# Side-chain changes in a nanobody against a Pontibacter STAS/SEC14 domain-containing protein

The target was a STAS/SEC14 domain-containing protein from Pontibacter.

Target sequence: MILYSDHIIRLEYDPACDLLLTSLTVAREYDVKEVRSAFLSIITHVNEYNITSLLLDFTRNTLDLQAGEYKVTVAQLTVGLLQTSLRKVARVSTADPIREEKIASMLQDIQTAVPLPIQVKMFPTKEAALQWLLGA

Starting nanobody, numbered sequentially: QVQLVESGGGVVQPGRSLRLSCAASGFTLETLASGWYRQAPGKQRELVASIRRAGNRTNYADSVKGRFTISRDNSKNTMYLQMNSLKPEDTAVYYCAKIVIEDGDLLKYWGQGTQVTVSS

Here is the predicted structure of the unmutated complex.
């Protein structure tokens, strides 16, 4: 069922799988403020529904990452997830290897600074991500 | 073709037990989760119990915890709902569902439902 949808993000909830599916609604460049807004919406709904599994499909975001401001924003939002029931996060990777290297490095730094009880993995497809979140 | 058939519904007195069965056929895709839902007259369909393939992880609605048990028998391709200590508020049509991944999306397949009536 759709919990939330606007011109930035779509949130779909499956209670049988205890899963929140998240995606960007339009393929474009999203700035850091828009990404922060989307992530805050995700945290709010994870909390409200006590969600344990999260799929992040932000592959439609073409924003050129700015290291400092973006990293701080992601770190602050990552701390927000620590106060939730979240256990697994699967992120669908983009086809841009430079972008993916930057994101992987950023997540490594955050996880070193803030120990997470949450498993975070990257997947090249939505199908692979769903299979990991829900099964074998 | 994909088919789910529920059975085991009926009329029972409060405090008694029923066991629902859901026989599945025609599924070629791996089932990631299965569940029992119920719909009382004038209400929306709600999740009662679910079981995920990995780890046999189960989840229950608060109203049925400790009274209902979901299980499966993979050799018979059948899922069960054991309903103990039944109450009048458990009266509903019970549906089984299977959740699969198809073309990168979650799809939910439904049975036709079986009536459970709890009355004195």
């Amino acid at each position: 069922m759709i919990l939330y949808s606007d011109h930035i993000i779509r949130l779909e909830y499956d209670p049988a799988c205890d899963l929140l599916l998240t995606s960007l609604t339009v393929a474009r460049e999203y700035d850091v403020k828009e990404v922060r807004s989307a992530f805050l919406s995700i945290i709010t709904h994870v909390n409200e529904y006590n969600i344990t599994s999260l799929l992040l499909d932000f592959t439609r975001n073409t924003l050129d990452l700015q290291a400092g401001e973006y990293k701080v924003t992601v770190a602050q939002l990552t701390v927000g997830l620590l106060q939730t029931s979240l256990r697994k996060v699967a992120r669908v990777s983009t086809a841009d290897p430079i972008r993916e290297e930057k994101i992987a490095s950023m997540l490594q730094d955050i996880q070193t600074a803030v120990p997470l009880p949450i498993q975070v993995k990257m997947f090249p497809t939505k199908e692979a991500a769903l299979q990991w979140l829900l099964g074998a | 073709q994909v088919q789910l058939v529920e059975s085991g519904g009926g009329v029972v007195q409060p405090g008694r037990s029923l066991r629902l069965s859901c026989a599945a056929s025609g599924f070629t895709l791996e089932t990631l989760a299965s569940g029992w839902y119920r719909q009382a007259p004038g209400k929306q369909r709600e999740l009662v119990a679910s079981i995920r393939r990995a780890g046999n992880r189960t989840n229950y609605a608060d109203s049925v915890k400790g009274r209902f048990t979901i299980s499966r028998d993979n050799s018979k391709n059948t899922m069960y709902l054991q309903m103990n200590s039944l109450k009048p508020e458990d009266t509903a049509v019970y549906y089984c569902a299977k959740i699969v991944i198809e073309d990168g999306d979650l799809l939910k397949y439904w049975g036709q439902g079986t009536q459970v009536t709890v009355s004195s």

All structures and binding effects described here were computed, and none was measured.

## Arg52Tyr and Ala54Val

In the nanobody's CDR2, Arg52 lay against target Cys17, and Ala54 against target Gly135. Their replacement with tyrosine and valine seemed unfavorable to predicted binding. The variant could not be placed reliably on the target, leaving the cause unresolved, and the starting design remained the incumbent.

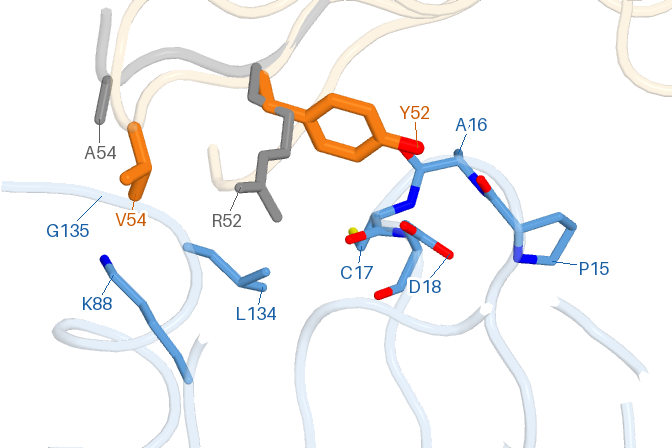
Arg52Tyr and Ala54Val on the earlier pose near target Cys17 and Gly135, with old side chains gray, new ones orange and target residues blue. Here and below, any dashes link polar atoms that lie close in one sampled model; some don't hold up in repeat predictions, and the text doesn't count them.

## Lys108Tyr

Lys108 in CDR3 only grazed target Asp14. For Lys108Tyr, predicted binding was higher. The tyrosine both hydrogen-bonded to Asp14 and rested against it, probably offering a steadier surface than the flexible lysine. This design became the incumbent.

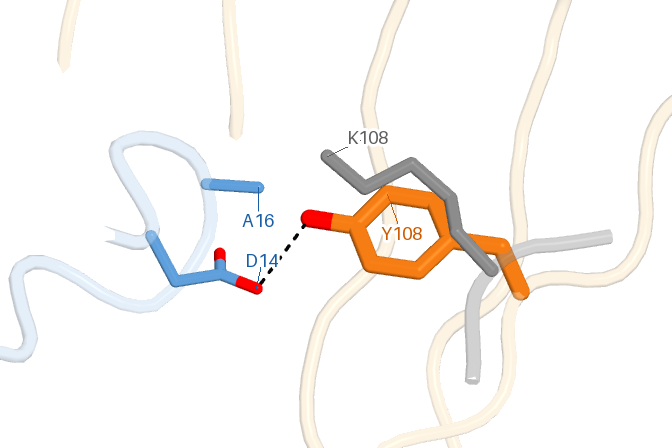
Lys108Tyr beside target Asp14 and Ala16.

## Thr31Val and Leu32Tyr

In CDR1, Thr31 had no lasting partner, while Leu32 met target Leu134. When Thr31Val and Leu32Tyr were introduced, modelled binding was weakened. Neither new residue engaged the target. Despite gains elsewhere, binder Asp105 lost its salt bridge to target Lys126, and binder Tyr108 its packing against target Asp14. A rigid ring may have fitted poorly beside Leu134.

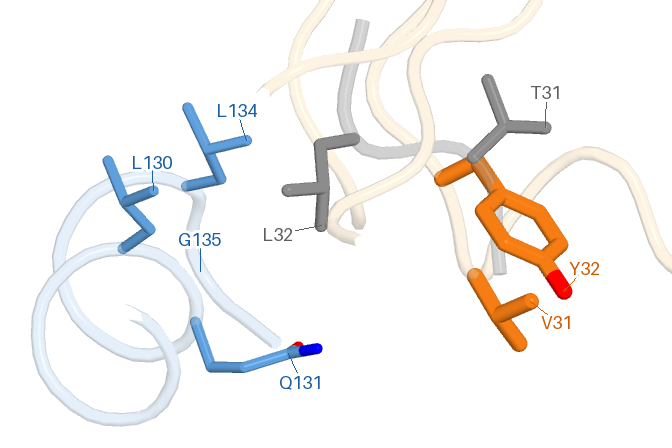
Thr31Val and Leu32Tyr near target Gln131 and Leu134.

## Ile99Leu and Tyr108Lys

Ile99 in CDR3 rested on target Cys17, and Tyr108 bonded to target Asp14. With leucine at 99 and lysine restored at 108, the design was predicted to be a far weaker binder. No dependable complex emerged. Since only Leu99 distinguished it from the starting design, isoleucine's particular branching probably mattered beyond its hydrophobicity.

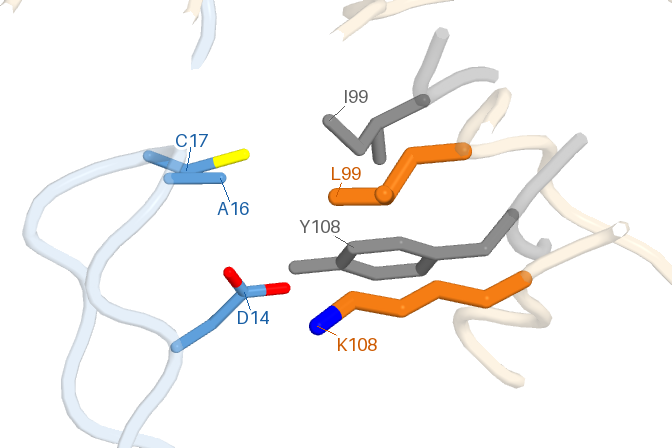
Ile99Leu and Tyr108Lys near target Asp14 and Cys17.

## Asp105Thr and Leu106Ile

Within CDR3, Asp105 paired with target Lys126, and Leu106 leaned on target Asp14. Threonine and isoleucine at these positions appeared unfavorable to computed binding. Thr105 found no stable partner, Ile106 shifted to target Leu21 and Leu130, and binder Gly104 gained a backbone hydrogen bond to target Glu127. This exchange of contacts did not clearly explain the decline.

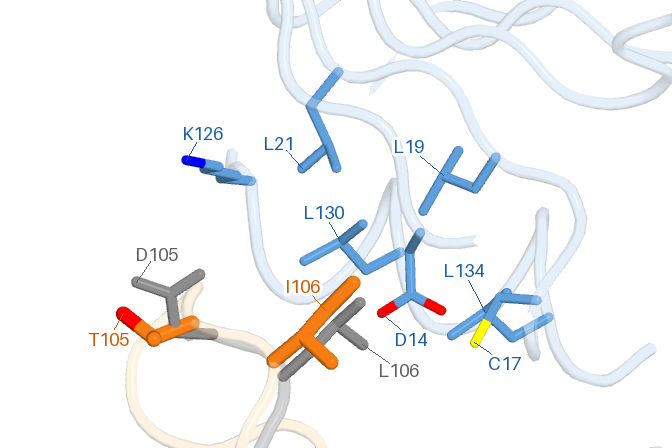
Asp105Thr and Leu106Ile among target Asp14, Leu21, Lys126 and Leu130.

## Leu32Tyr and Tyr108Lys

These changes replaced the binder's leucine against target Leu134 and its tyrosine against target Asp14. For the pair, predicted binding was lower. Lys108 formed a salt bridge with Asp14, but Tyr32 was disengaged and binder Asp105 lost its bridge to target Lys126. The new charge pair and gains elsewhere apparently did not make up for the lost contacts.

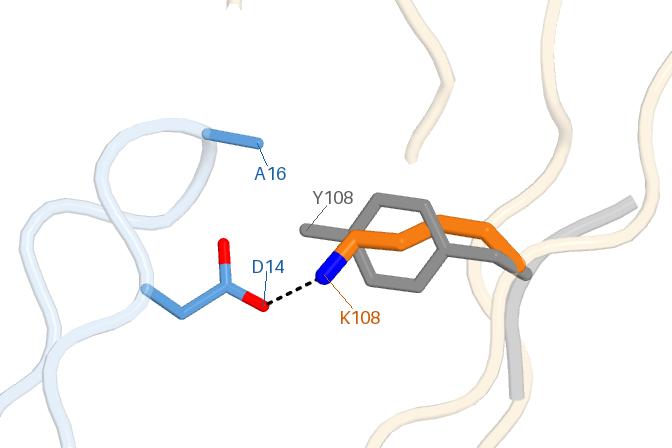
Tyr108Lys beside target Asp14 and Ala16.

## Arg57Asn and Ile99Asp

Arg57 in CDR2 hydrogen-bonded to target Thr52, while binder Ile99 covered target Cys17. When asparagine and aspartate took their places, expected binding was greatly weakened, and the binding mode became uncertain. Burying a charge beside Cys17 was plausibly costly, although the two changes were not separated.

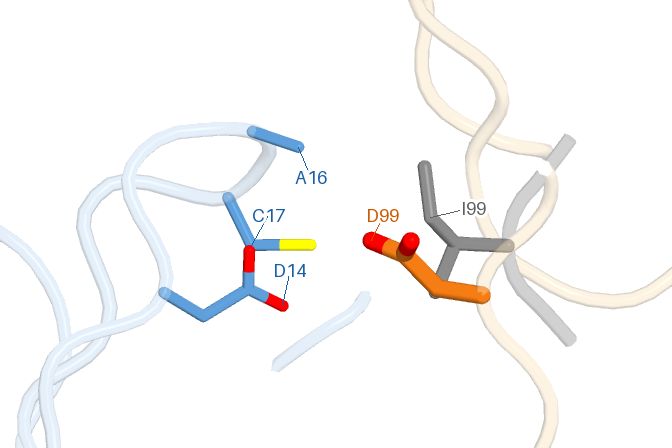
Ile99Asp near target Asp14, Ala16 and Cys17.

## Glu30Pro and Leu32Tyr

In CDR1, Glu30 brushed target Gln131, and Leu32 contacted target Leu134. The variant carrying Glu30Pro and Leu32Tyr was modelled as a weaker binder. Neither new residue held a contact, and binder Asp105 again lost its salt bridge. Binder Arg53 and Ile101 gained contacts, but binder Arg57 approached the like-charged target Arg87. All three designs with Tyr32 had declined, which implicated the ring without isolating it.

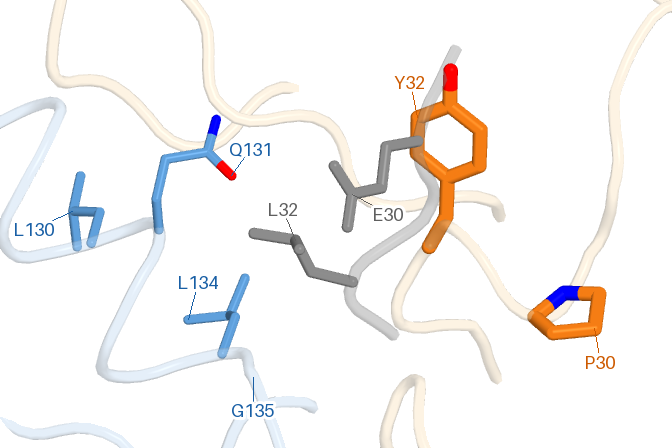
Glu30Pro and Leu32Tyr near target Gln131 and Leu134.

## Ala54Gln

In the incumbent, Ala54 of CDR2 had no persistent target contact. Glutamine there seemed inconsequential for predicted binding and was not retained. It only skimmed target Gly135 and Ala136, suggesting spare room at the edge of the interface.

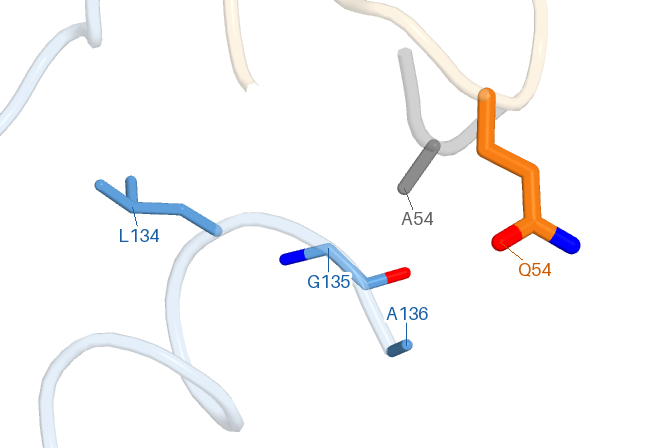
Ala54Gln beside target Gly135 and Ala136.

## Ala33His and Ile101Thr

Ala33 in CDR1 lightly touched target Ala16 and Cys17, and Ile101 in CDR3 lay along the target helix at Glu127, Leu130 and Gln131. For Ala33His with Ile101Thr, computed binding was much lower, with no trustworthy placement. Histidine may have crowded the target loop, or the smaller, polar threonine may have covered the helix poorly.

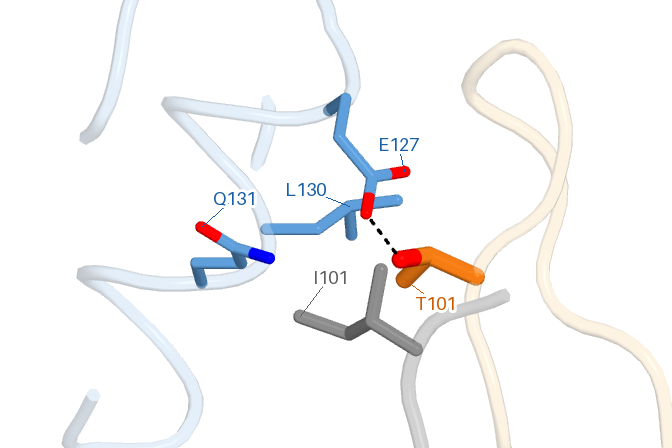
Ile101Thr beside target Glu127, Leu130 and Gln131.

## Ile101Phe

Binder Ile101, on the same three helical residues of the target, was next changed alone. When phenylalanine was introduced, predicted binding was severely weakened. No well-defined complex remained, suggesting that hydrophobicity was insufficient and that the ring was the wrong size or shape.

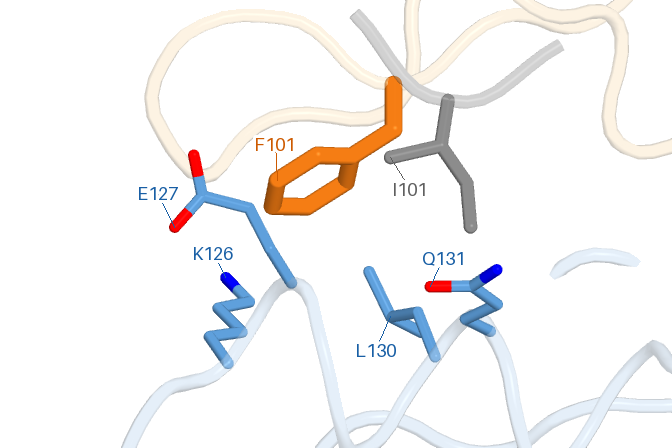
Ile101Phe beside target Glu127, Leu130 and Gln131.

## Arg52Trp and Gly104Arg

The incumbent's Arg52 hydrogen-bonded to the backbone of target Leu133, and its Gly104 grazed target Lys126, Glu127 and Leu130. Tryptophan at 52 with arginine at 104 appeared highly unfavorable to modelled binding. The nanobody's position was left uncertain. Losing the hydrogen bond or crowding the helix with a long side chain could each have contributed.

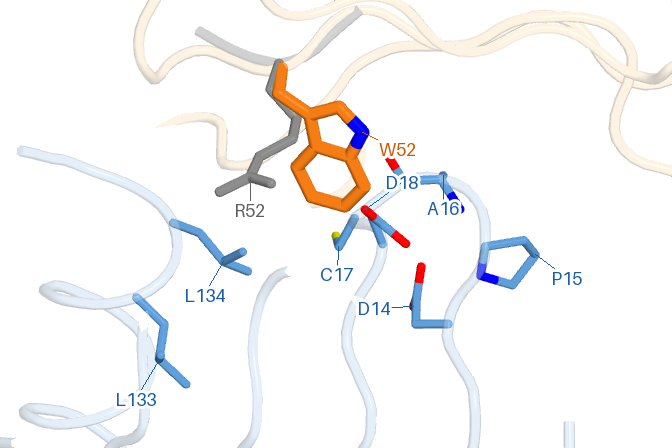
Arg52Trp on the earlier pose near target Cys17, Leu133 and Leu134.

## Leu107Glu

Leu107 in CDR3 made no sustained contact with the target. The glutamate variant was predicted to be about as effective a binder, and the incumbent stood. Glu107 also lacked a partner, which probably explained why its charge was tolerated.

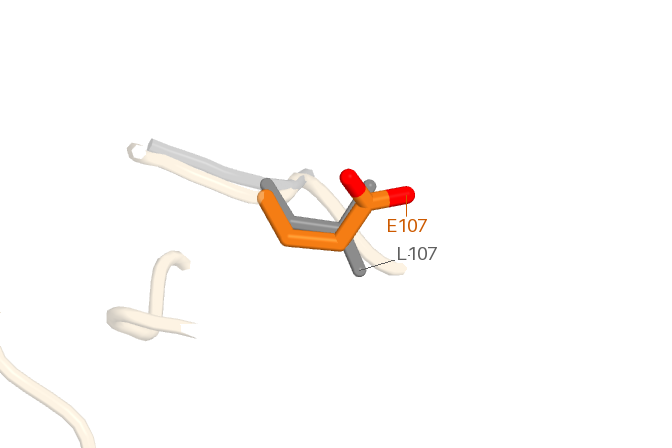
Leu107Glu, with no target residue near enough to be drawn.

## Ala33Val and Asp105His

Binder Ala33 scarcely reached target Ala16 and Cys17, while binder Asp105 formed the salt bridge to target Lys126. Valine and histidine at these positions seemed highly favorable to predicted binding, and both were carried forward.

Val33 nestled against target Ala16, Cys17 and Leu134, spanning loop and helix, whereas His105 merely brushed target Leu130. Binder Tyr37 and Ile101 gained packing against target Ala16 and Leu134 respectively, and binder Asp103 gained a backbone hydrogen bond to target Glu127. Valine plausibly filled a gap, and releasing the salt bridge may have let CDR3 resettle, but their shares could not be separated.

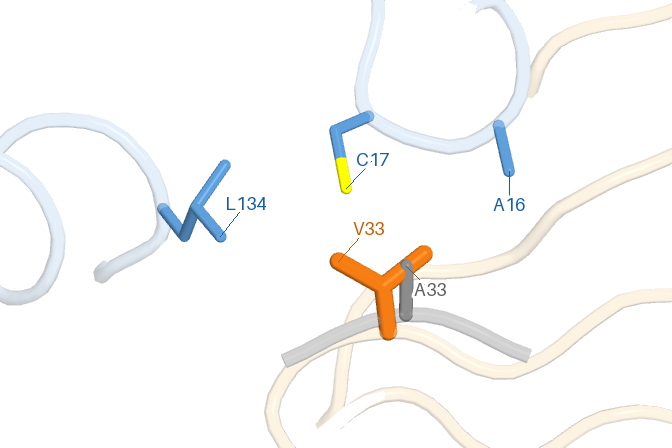
Ala33Val among target Ala16, Cys17 and Leu134.

## Thr31Val and Leu32Arg

In the new incumbent, Thr31 remained unengaged, and Leu32 lay against target Gln131 and Leu134. For Thr31Val with Leu32Arg, computed binding was higher, and this design became the incumbent. Val31 made no lasting contact, while Arg32 hydrogen-bonded to Gln131 and rested on target Leu134 and Ala136. Arginine's flexible stem probably preserved the packing while its tip added a polar bond, although it was not tested alone.

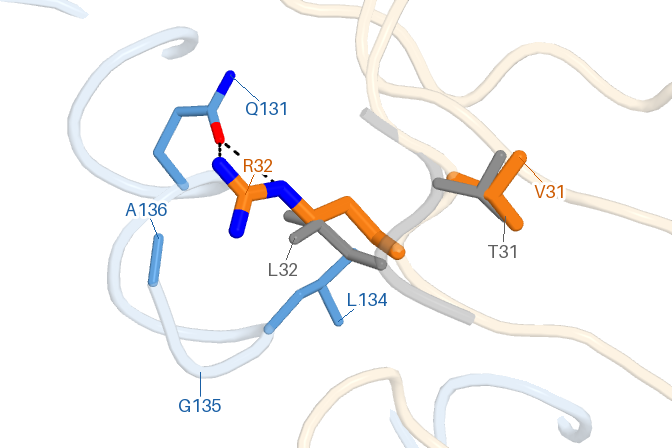
Thr31Val and Leu32Arg near target Gln131, Leu134 and Ala136.

## Arg57Glu

By this stage, binder Arg57 had no regular target partner. When glutamate was introduced, predicted binding was left essentially unchanged, and arginine was kept. Glu57 was equally unengaged, so charge here appeared to matter little.

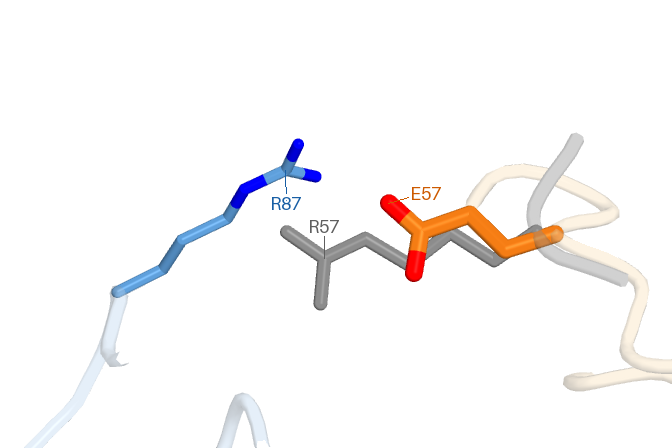
Arg57Glu near target Arg87.

## Ile99Phe and Gly104Ile

Binder Ile99 still sat on target Cys17, and binder Gly104 made a backbone hydrogen bond to target Glu127. With phenylalanine and isoleucine in their places, the design was expected to be a far weaker binder. No reliable arrangement was found, perhaps because added bulk at either position kept CDR3 from seating.

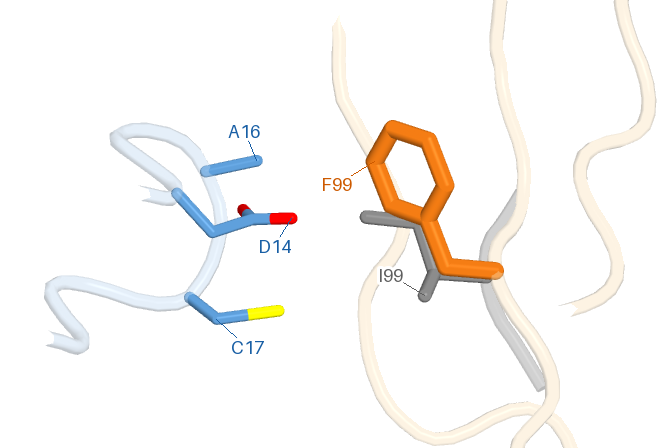
Ile99Phe on the earlier pose near target Asp14, Ala16 and Cys17.

## The final design and the target's preferences

The best design combined Thr31Val, Leu32Arg, Ala33Val, Asp105His and Lys108Tyr. It was predicted to bind far better than the start, through a confidently modelled interface.

Final sequence: QVQLVESGGGVVQPGRSLRLSCAASGFTLEVRVSGWYRQAPGKQRELVASIRRAGNRTNYADSVKGRFTISRDNSKNTMYLQMNSLKPEDTAVYYCAKIVIEDGHLLYYWGQGTQVTVSS

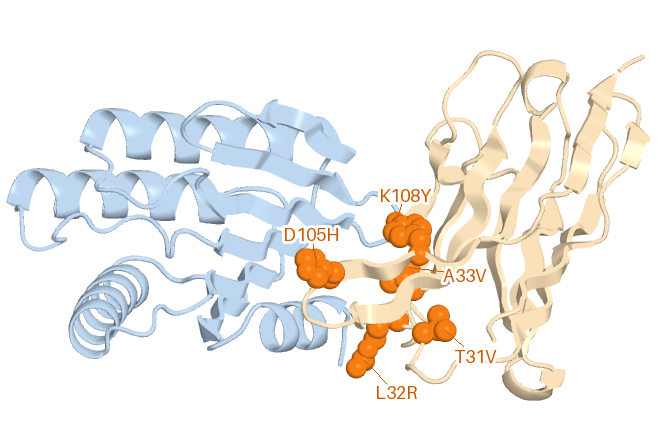
The final complex, with the target pale blue, the binder pale orange and the changed side chains as orange spheres.

The predictions favored a binder that gripped both the target's Asp14 to Cys17 segment and its helix from Glu127 to Leu134. Against the first, the binder used tyrosine at 108, isoleucine at 99, packing from Tyr37, Leu47 and Leu106, and hydrogen bonds from Ser50 and Asn59 to the target backbone. Against the helix, it used isoleucine at 101, a flexible hydrogen-bond donor at 32, and backbone bonds from Asp103 and Gly104. Bridging the two were the binder's small, hydrophobic Val33 and its Arg52, which bonded to the backbone on both sides.

The predictions disfavored replacing either isoleucine, even with another hydrophobic residue. On the less direct evidence of paired changes, they also disfavored aromatic rings at binder positions 32, 33 and 52, and bulk at 104. The salt bridge to target Lys126 was dispensable, and single changes at binder positions 54, 57 and 107 offered little.